# Shaping a minibinder against a LytTR-type protein

The starting design is a helical minibinder of 71 residues that lays its fourth helix across the strands and loops of its target, an HTH LytTR-type domain-containing protein from Paucilactobacillus. All structures and binding effects here are computed, not measured.

The target, possibly one domain of the protein: MKVNFHQDKSLLDNEMVVEVSANQLSQPVIDLIKTLSNDNYSSKVLPITIDDKTKMIQFKDIIAIEVLKTDLTIVTNSQIFEVKGQLKNMLSKLPIESFAQVSKSAIINLDHLQSIEAGFSGNMVAILSHQVKMGISRKYLSDLKLKLRM

The starting binder: PDFRALLEEAEARGKPDAAITEETLRGGSDEQLRRFAEVIRRAMRRNPAMAVRFMAVLSSVRWVLSQKAAQ

Here is the predicted structure of the unmutated complex.
């Protein structure tokens, strides 16, 4: 299989065109087209800059994001990334249907949410993949419940 | 509880999140837990391959501390 890149400046900044050429519409070609059609590939990753390098983190791998002042911590299935930034700007780069802010300092991925549990005094905690816990502030709890249709 | 010793043993076994439970953490004082949080952060930087497992423990420490403050 040959793969080529061709820059086409007539496309919008968020557009790409993929042409698949083959002798016949075989099952491998159908599977490739399904994969490409289901993947908005450029919109399924979060780009971050670490040590002047750009890394692409798949949204599905992100469990939670925390901030302390300007230090963001991105917790994924396999590793932790630390970058400078603001939680507000990070939230704007994430799919609104999959991610929710749960406190001043934390965003969670709803696809990694396993349960919400009550603590002492009625405080709530989100239990995420790998048993990562994020406290849920009362201010954010009502919006979270709406997203979860609770 | 000697949290530093528990973390060292758990790191050696490769399962820090399984070895250090929320119930064990509740047995520590606030000061012990705050110091433990710093120990965990250093362990995460030292051993990136286990960082997610250490984050699970750290998040439990933070949750336990927050529950003690709410009492």
């Amino acid at each position: 299989m040959k793969v080529n890149f061709h820059q086409d400046k007539s496309l919008l900044d968020n557009e790409m065109v993929v042409e698949v050429s083959a002798n016949q519409l075989s099952q491998p070609v159908i599977d490739l087209i399904k994969t490409l059609s289901n993947d908005n590939y450029s919109s399924k990753v979060l780009p971050i800059t670490i040590d002047d390098k750009t890394k692409m983190i798949q949204f599905k791998d992100i469990i939670a994001i925390e901030v302390l002042k300007t230090d963001l911590t991105i917790v994924t299935n396999s590793q932790i990334f630390e970058v400078k930034g603001q939680l507000k700007n990070m939230l704007s780069k994430l799919p609104i249907e999959s991610f929710a802010q749960v406190s001043k300092s934390a965003i969670i991925n709803l696809d990694h949410l396993q349960s919400i549990e009550a603590g002492f005094s009625g405080n709530m905690v989100a239990i995420l993949s790998h048993q990562v816990k994020m406290g849920i502030s009362r201010k954010y709890l009502s919006d979270l419940k709406l997203k979860l249709r609770m | 509880p000697d949290f530093r010793a528990l973390l060292e043993e758990a790191e050696a076994r490769g399962k820090p999140d399984a070895a250090i439970t929320e119930e064990t953490l509740r047995g520590g004082s606030d000061e012990q837990l705050r110091r433990f949080a710093e120990v965990i952060r250093r362990a995460m930087r030292r051993n990136p391959a286990m960082a997610v497992r250490f984050m699970a423990v750290l998040s439990s420490v933070r949750w336990v501390l927050s529950q003690k403050a709410a009492q």

At one end of helix 4, binder residues A51, V52 and M55 cover a patch around the target's V75, I80 and H130. Midway, the binder's S59 and S60 hydrogen-bond to target K133, and its R62 pairs with target E66. Further along, binder W63, Q67 and Q71 meet the region around the target's F120 loop. Mutations always refer to the binder.

## Step 1: A56D, S60T, Q67D

All three sit on helix 4: A56 grazes target H130 to V132, S60 hydrogen-bonds to target K133, and Q67 meets the target's G119 and F120 backbone. The combination is predicted to weaken binding greatly, so the start remains the working design. No reliable pose emerges, but aspartate may be costly to bury at 56 and too short at 67.

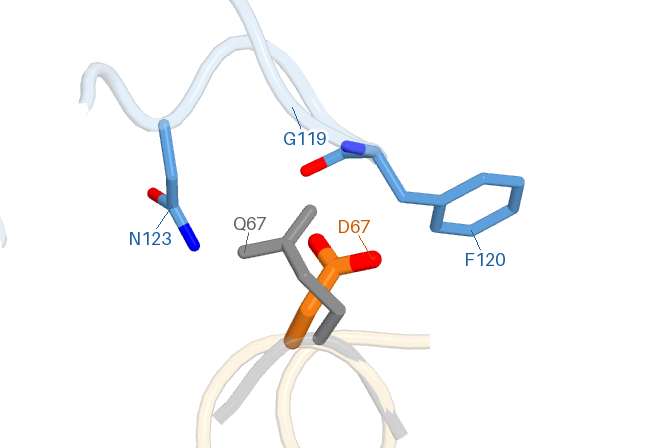
Q67D overlaid on the earlier pose, with the old side chain gray, the new one orange and target G119, F120 and N123 blue. Throughout, dashed lines are the polar contacts of just the one model drawn; the discussion ignores those that don't recur across predictions.

## Step 2: E22R, S59N, Q71R

E22, on helix 2, brushes target K133, S59 hydrogen-bonds to that lysine's backbone, and the terminal Q71 rests on target F120. Predicted binding weakens sharply, and the mutations are dropped. The variant's placement is uncertain, though asparagine may not fit where serine approaches the strand.

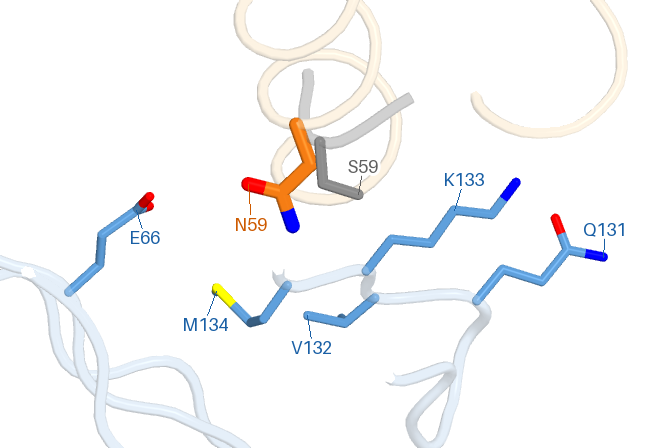
S59N beside target E66 and Q131 to M134.

## Step 3: A51K, M55L, Q71M

A51 and M55 share target I80, with M55 also reaching target V75, while Q71 touches target F120. This set is predicted to weaken binding severely and is discarded. There is no dependable model of the complex, but lysine could bring charge too near a hydrophobic patch, and leucine lacks methionine's reach.

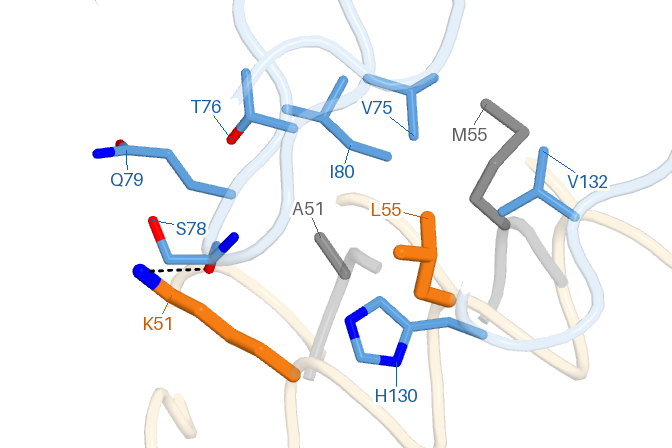
M55L and A51K near target V75, I80 and V132.

## Step 4: V52T, S60R, Q71R

V52 nestles against target S78, Q79 and H130, S60 bonds to target K133, and Q71 lies on target F120. Modelled binding is much weaker, with no clear docking position, and the working design stands. One plausible cause is repulsion between the new R60 and the target lysine.

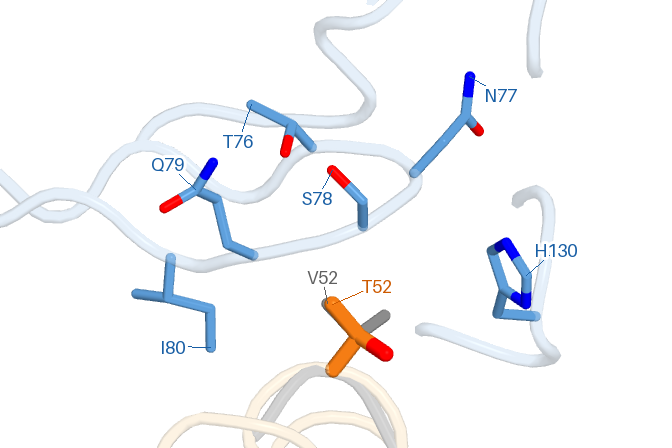
V52T superimposed on the earlier pose, near target S78, Q79 and H130.

## Step 5: E22R, A51S, Q67R

E22 lies at the fringe of target K133, A51 contacts target I80, and Q67 touches target G119 while bonding to the F120 backbone. The trio is predicted to weaken binding substantially and is not kept.

Binder R22 gains a salt bridge with target E117, but S51 only skims the surface. R67 leans on target F120 without the backbone hydrogen bond, and the unchanged binder W63 loses its packing against target N123, M124 and K133. The new salt bridge apparently cannot repay these losses along helix 4.

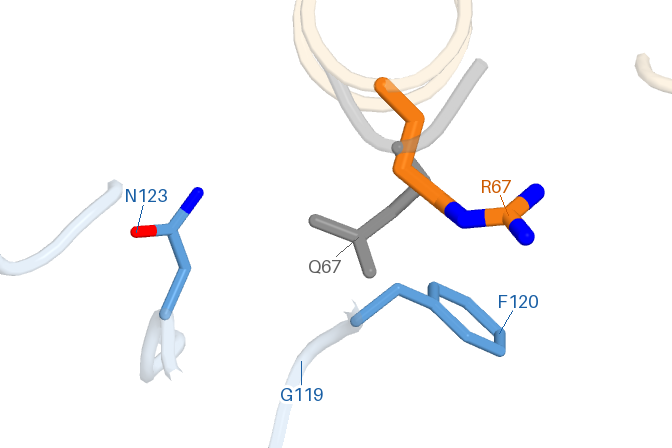
Q67R with target G119, F120 and N123.

## Step 6: E22N, A51L

E22 makes only glancing contact with target K133, whereas A51 sits directly against target I80. A large loss of binding is predicted, and the pair is set aside. No trustworthy pose shows why, though leucine may crowd a space suited to alanine.

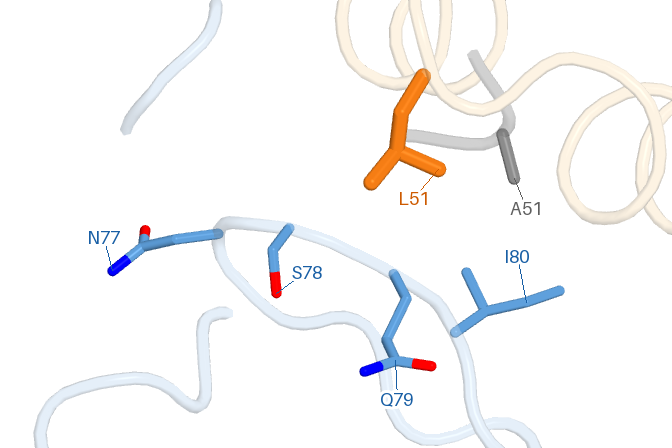
A51L next to target N77 to I80.

## Step 7: M44Q, V52W

M44, on helix 3, just reaches target I80, and V52 fits against target S78, Q79 and H130. These mutations are predicted to weaken binding markedly and are abandoned. The geometry is unresolved, but tryptophan is plausibly too bulky for valine's niche.

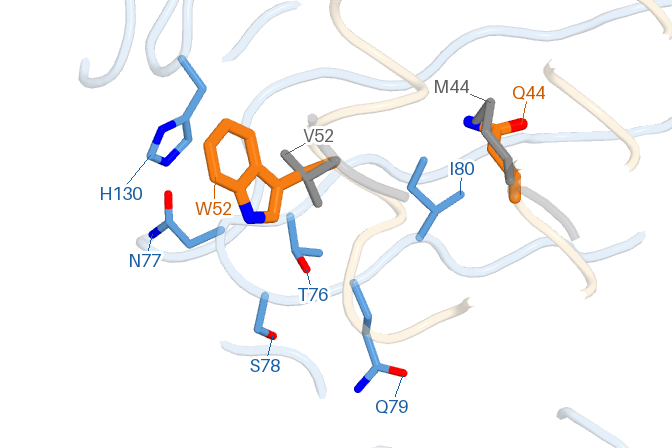
V52W and M44Q around target S78, Q79, I80 and H130.

## Step 8: S59A, R62K

S59 bonds to the backbone of target K133, and R62 forms the salt bridge with target E66. Computed binding falls steeply, leaving no convincing pose, and neither mutation stays. Both look mild, yet alanine has no hydroxyl and lysine keeps arginine's charge without its forked hydrogen-bonding group. Either difference could matter.

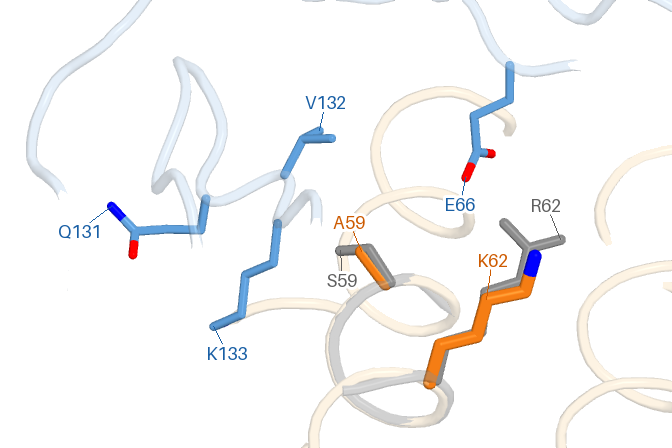
S59A and R62K placed on the earlier pose, with target E66 and K133.

## Step 9: A51K, V52A

A51 touches target I80, and its neighbour V52 touches target S78, Q79 and H130. The pair is predicted to weaken binding greatly, so the working design is still the start. The binder cannot be placed reliably, perhaps because added charge and lost nonpolar surface loosen this end of the helix.

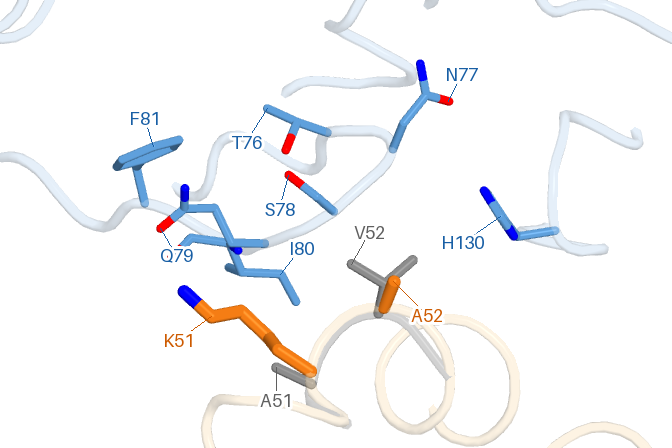
V52A and A51K overlaid on the earlier pose, by target S78 to I80 and H130.

## Step 10: D30T, M55Y

D30, on helix 3, has no lasting contact with the target, while M55 lies over target V75 and I80. Together the mutations are predicted to strengthen binding, and both enter the working design.

Y55 keeps methionine's contacts, extends to target V132 and M134, and hydrogen-bonds to target E66. Binder A56 also settles against target V132. Tyrosine probably suits this site because its ring covers hydrophobic surface while its hydroxyl meets an acid at the edge. A contribution from D30T cannot be excluded.

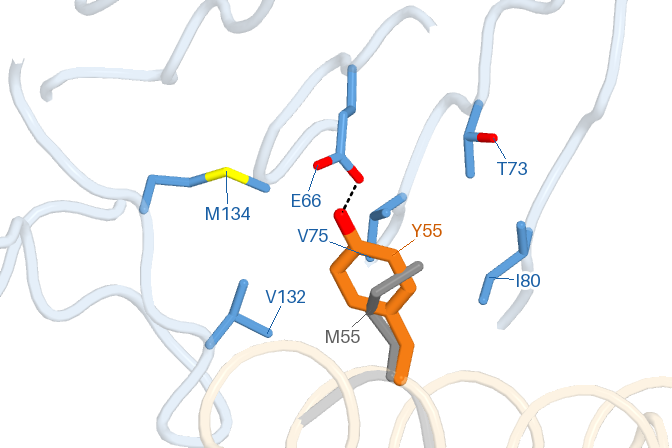
M55Y among target E66, V75, I80, V132 and M134.

## Step 11: R26A, Y55N, A56G

R26, on helix 2, has no consistent target partner, Y55 spans the hydrophobic patch, and A56 rests on target V132. Binding is expected to be far weaker, and the variant is dropped. Its pose is uncertain, but asparagine is unlikely to replace the ring's packing, and glycine may destabilize the helix.

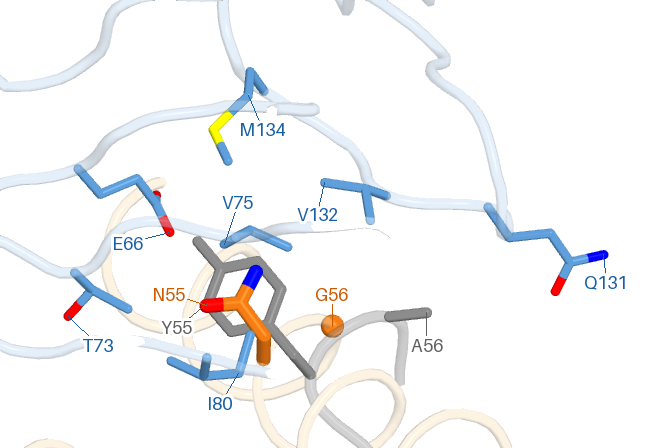
Y55N and A56G facing target E66, V75, I80 and V132.

## Step 12: A56E, A70E

A56 abuts target V132, and A70, late in helix 4, grazes target S121. The two glutamates are predicted to weaken binding sharply and are not adopted. No firm pose results. As with aspartate in step 1, an acid at 56 may be poorly tolerated against valine.

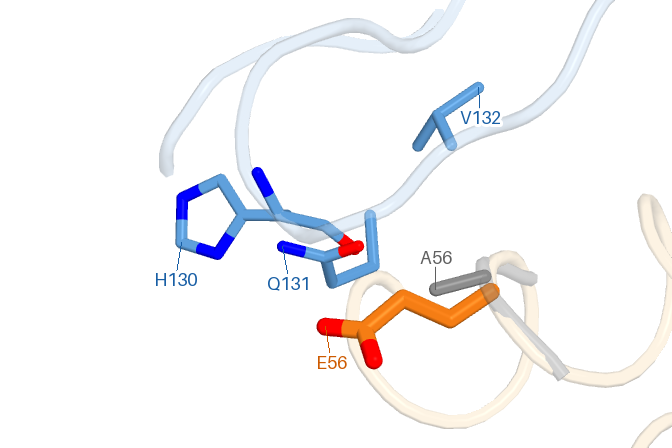
A56E alongside target H130, Q131 and V132.

## Step 13: S59A, R62M, A70E

S59 holds the backbone of target K133, R62 pairs with target E66, and A70 brushes target S121. Predicted binding drops heavily, leaving the working design unchanged. Although the new contacts are unknown, alanine and methionine cannot supply the central side-chain hydrogen bond and salt bridge, a likely cost.

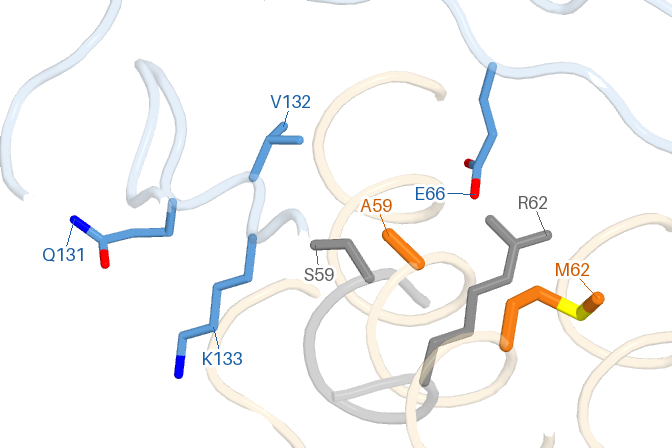
S59A and R62M opposite target E66 and K133.

## Step 14: D17N, A18I, Q67E

In a binder loop, D17 lightly touches target H130 and A18 has no regular partner. On helix 4, Q67 bonds to the backbone of target F120. The set is predicted to strengthen binding, and all three mutations are carried forward.

N17 now hydrogen-bonds to the backbone of target H130, and I18 skims target Q131. E67 retains the backbone bond, rests on target G119 and adds a hydrogen bond to target S121, while binder R26 comes against target F120. Glutamate has glutamine's length and accepts hydrogen bonds well, which may suit this loop, but no single mutation can be given the credit.

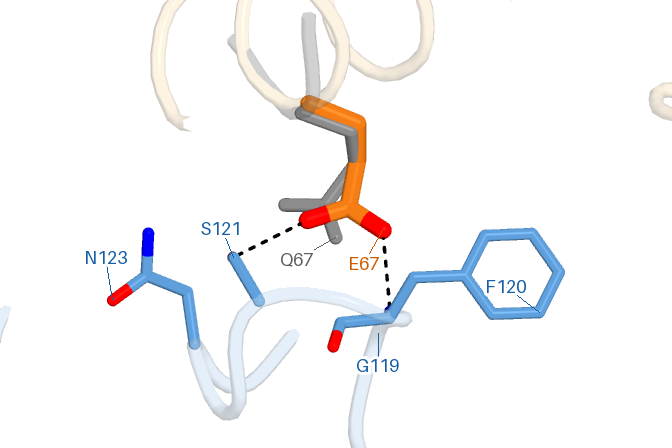
Q67E at target G119, F120, S121 and N123.

## Step 15: R53H, E67K, A70F

Along helix 4, R53 makes no persistent contact, E67 engages target G119 to S121, and A70 just reaches target S121 and N123. These changes are predicted to weaken binding severely and are discarded. With no settled pose, one suspect is lysine, whose side chain cannot accept hydrogen bonds as glutamate's does.

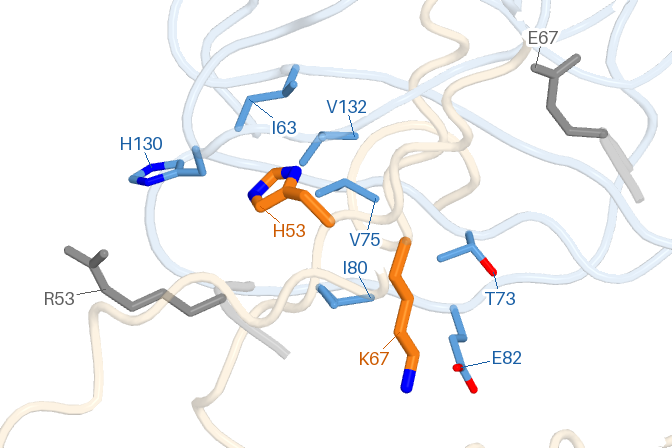
E67K and R53H superimposed on the earlier pose, in a view including target V75, I80, H130 and V132.

## Step 16: R26F, S59D

R26 leans on target F120, and S59 lies against target K133 and bonds to its backbone. Much weaker binding is predicted, and neither mutation is kept. The complex is too uncertain to explain this, though aspartate would put a charge close to the strand and cannot donate a hydrogen bond as serine can.

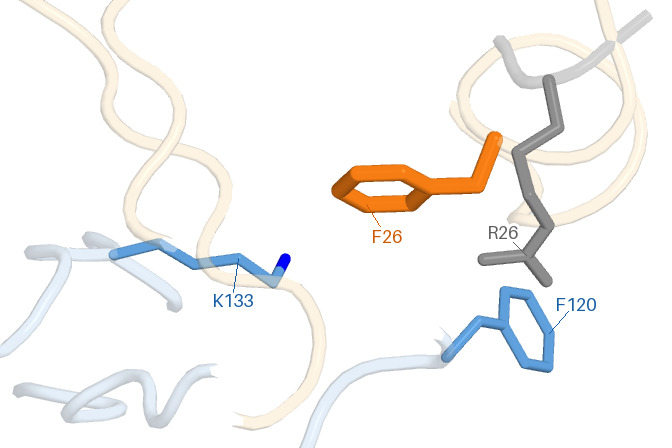
R26F placed on the earlier pose, near target F120 and K133.

## The final design

The best design is the one from step 14, carrying D17N, A18I, D30T, M55Y and Q67E. It is predicted to bind far more strongly than the start, with a confidently modelled interface.

Its sequence: PDFRALLEEAEARGKPNIAITEETLRGGSTEQLRRFAEVIRRAMRRNPAMAVRFYAVLSSVRWVLSEKAAQ

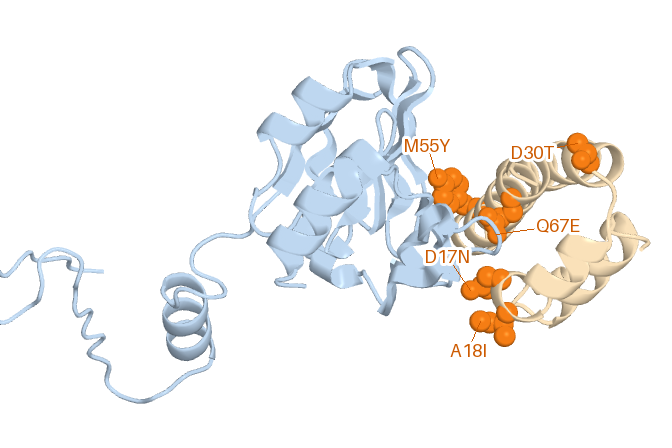
The whole final complex, with the target pale blue, the binder pale orange and side chains that differ from the start as orange spheres.

## What this target wants from a binder

The predictions favor an interface carried by helix 4, with two aromatic anchors: tyrosine at 55, covering target V75, I80, V132 and M134 while bonding to E66, and tryptophan at 63, spread over target G119, N123 to V125, K133 and G135. Between them, they favor serines at 59 and 60 for target K133 and arginine at 62 for target E66. Glutamate at 67 suits the target's F120 loop, with support from binder R26, and asparagine at 17 reaches the backbone of target H130.

They also favor small nonpolar side chains at binder positions 51, 52 and 56. They argue against adding bulk or charge there, shrinking 55, replacing S59 or R62, or putting a basic or shorter residue at 67. Because every step combines mutations, each of these preferences remains an inference.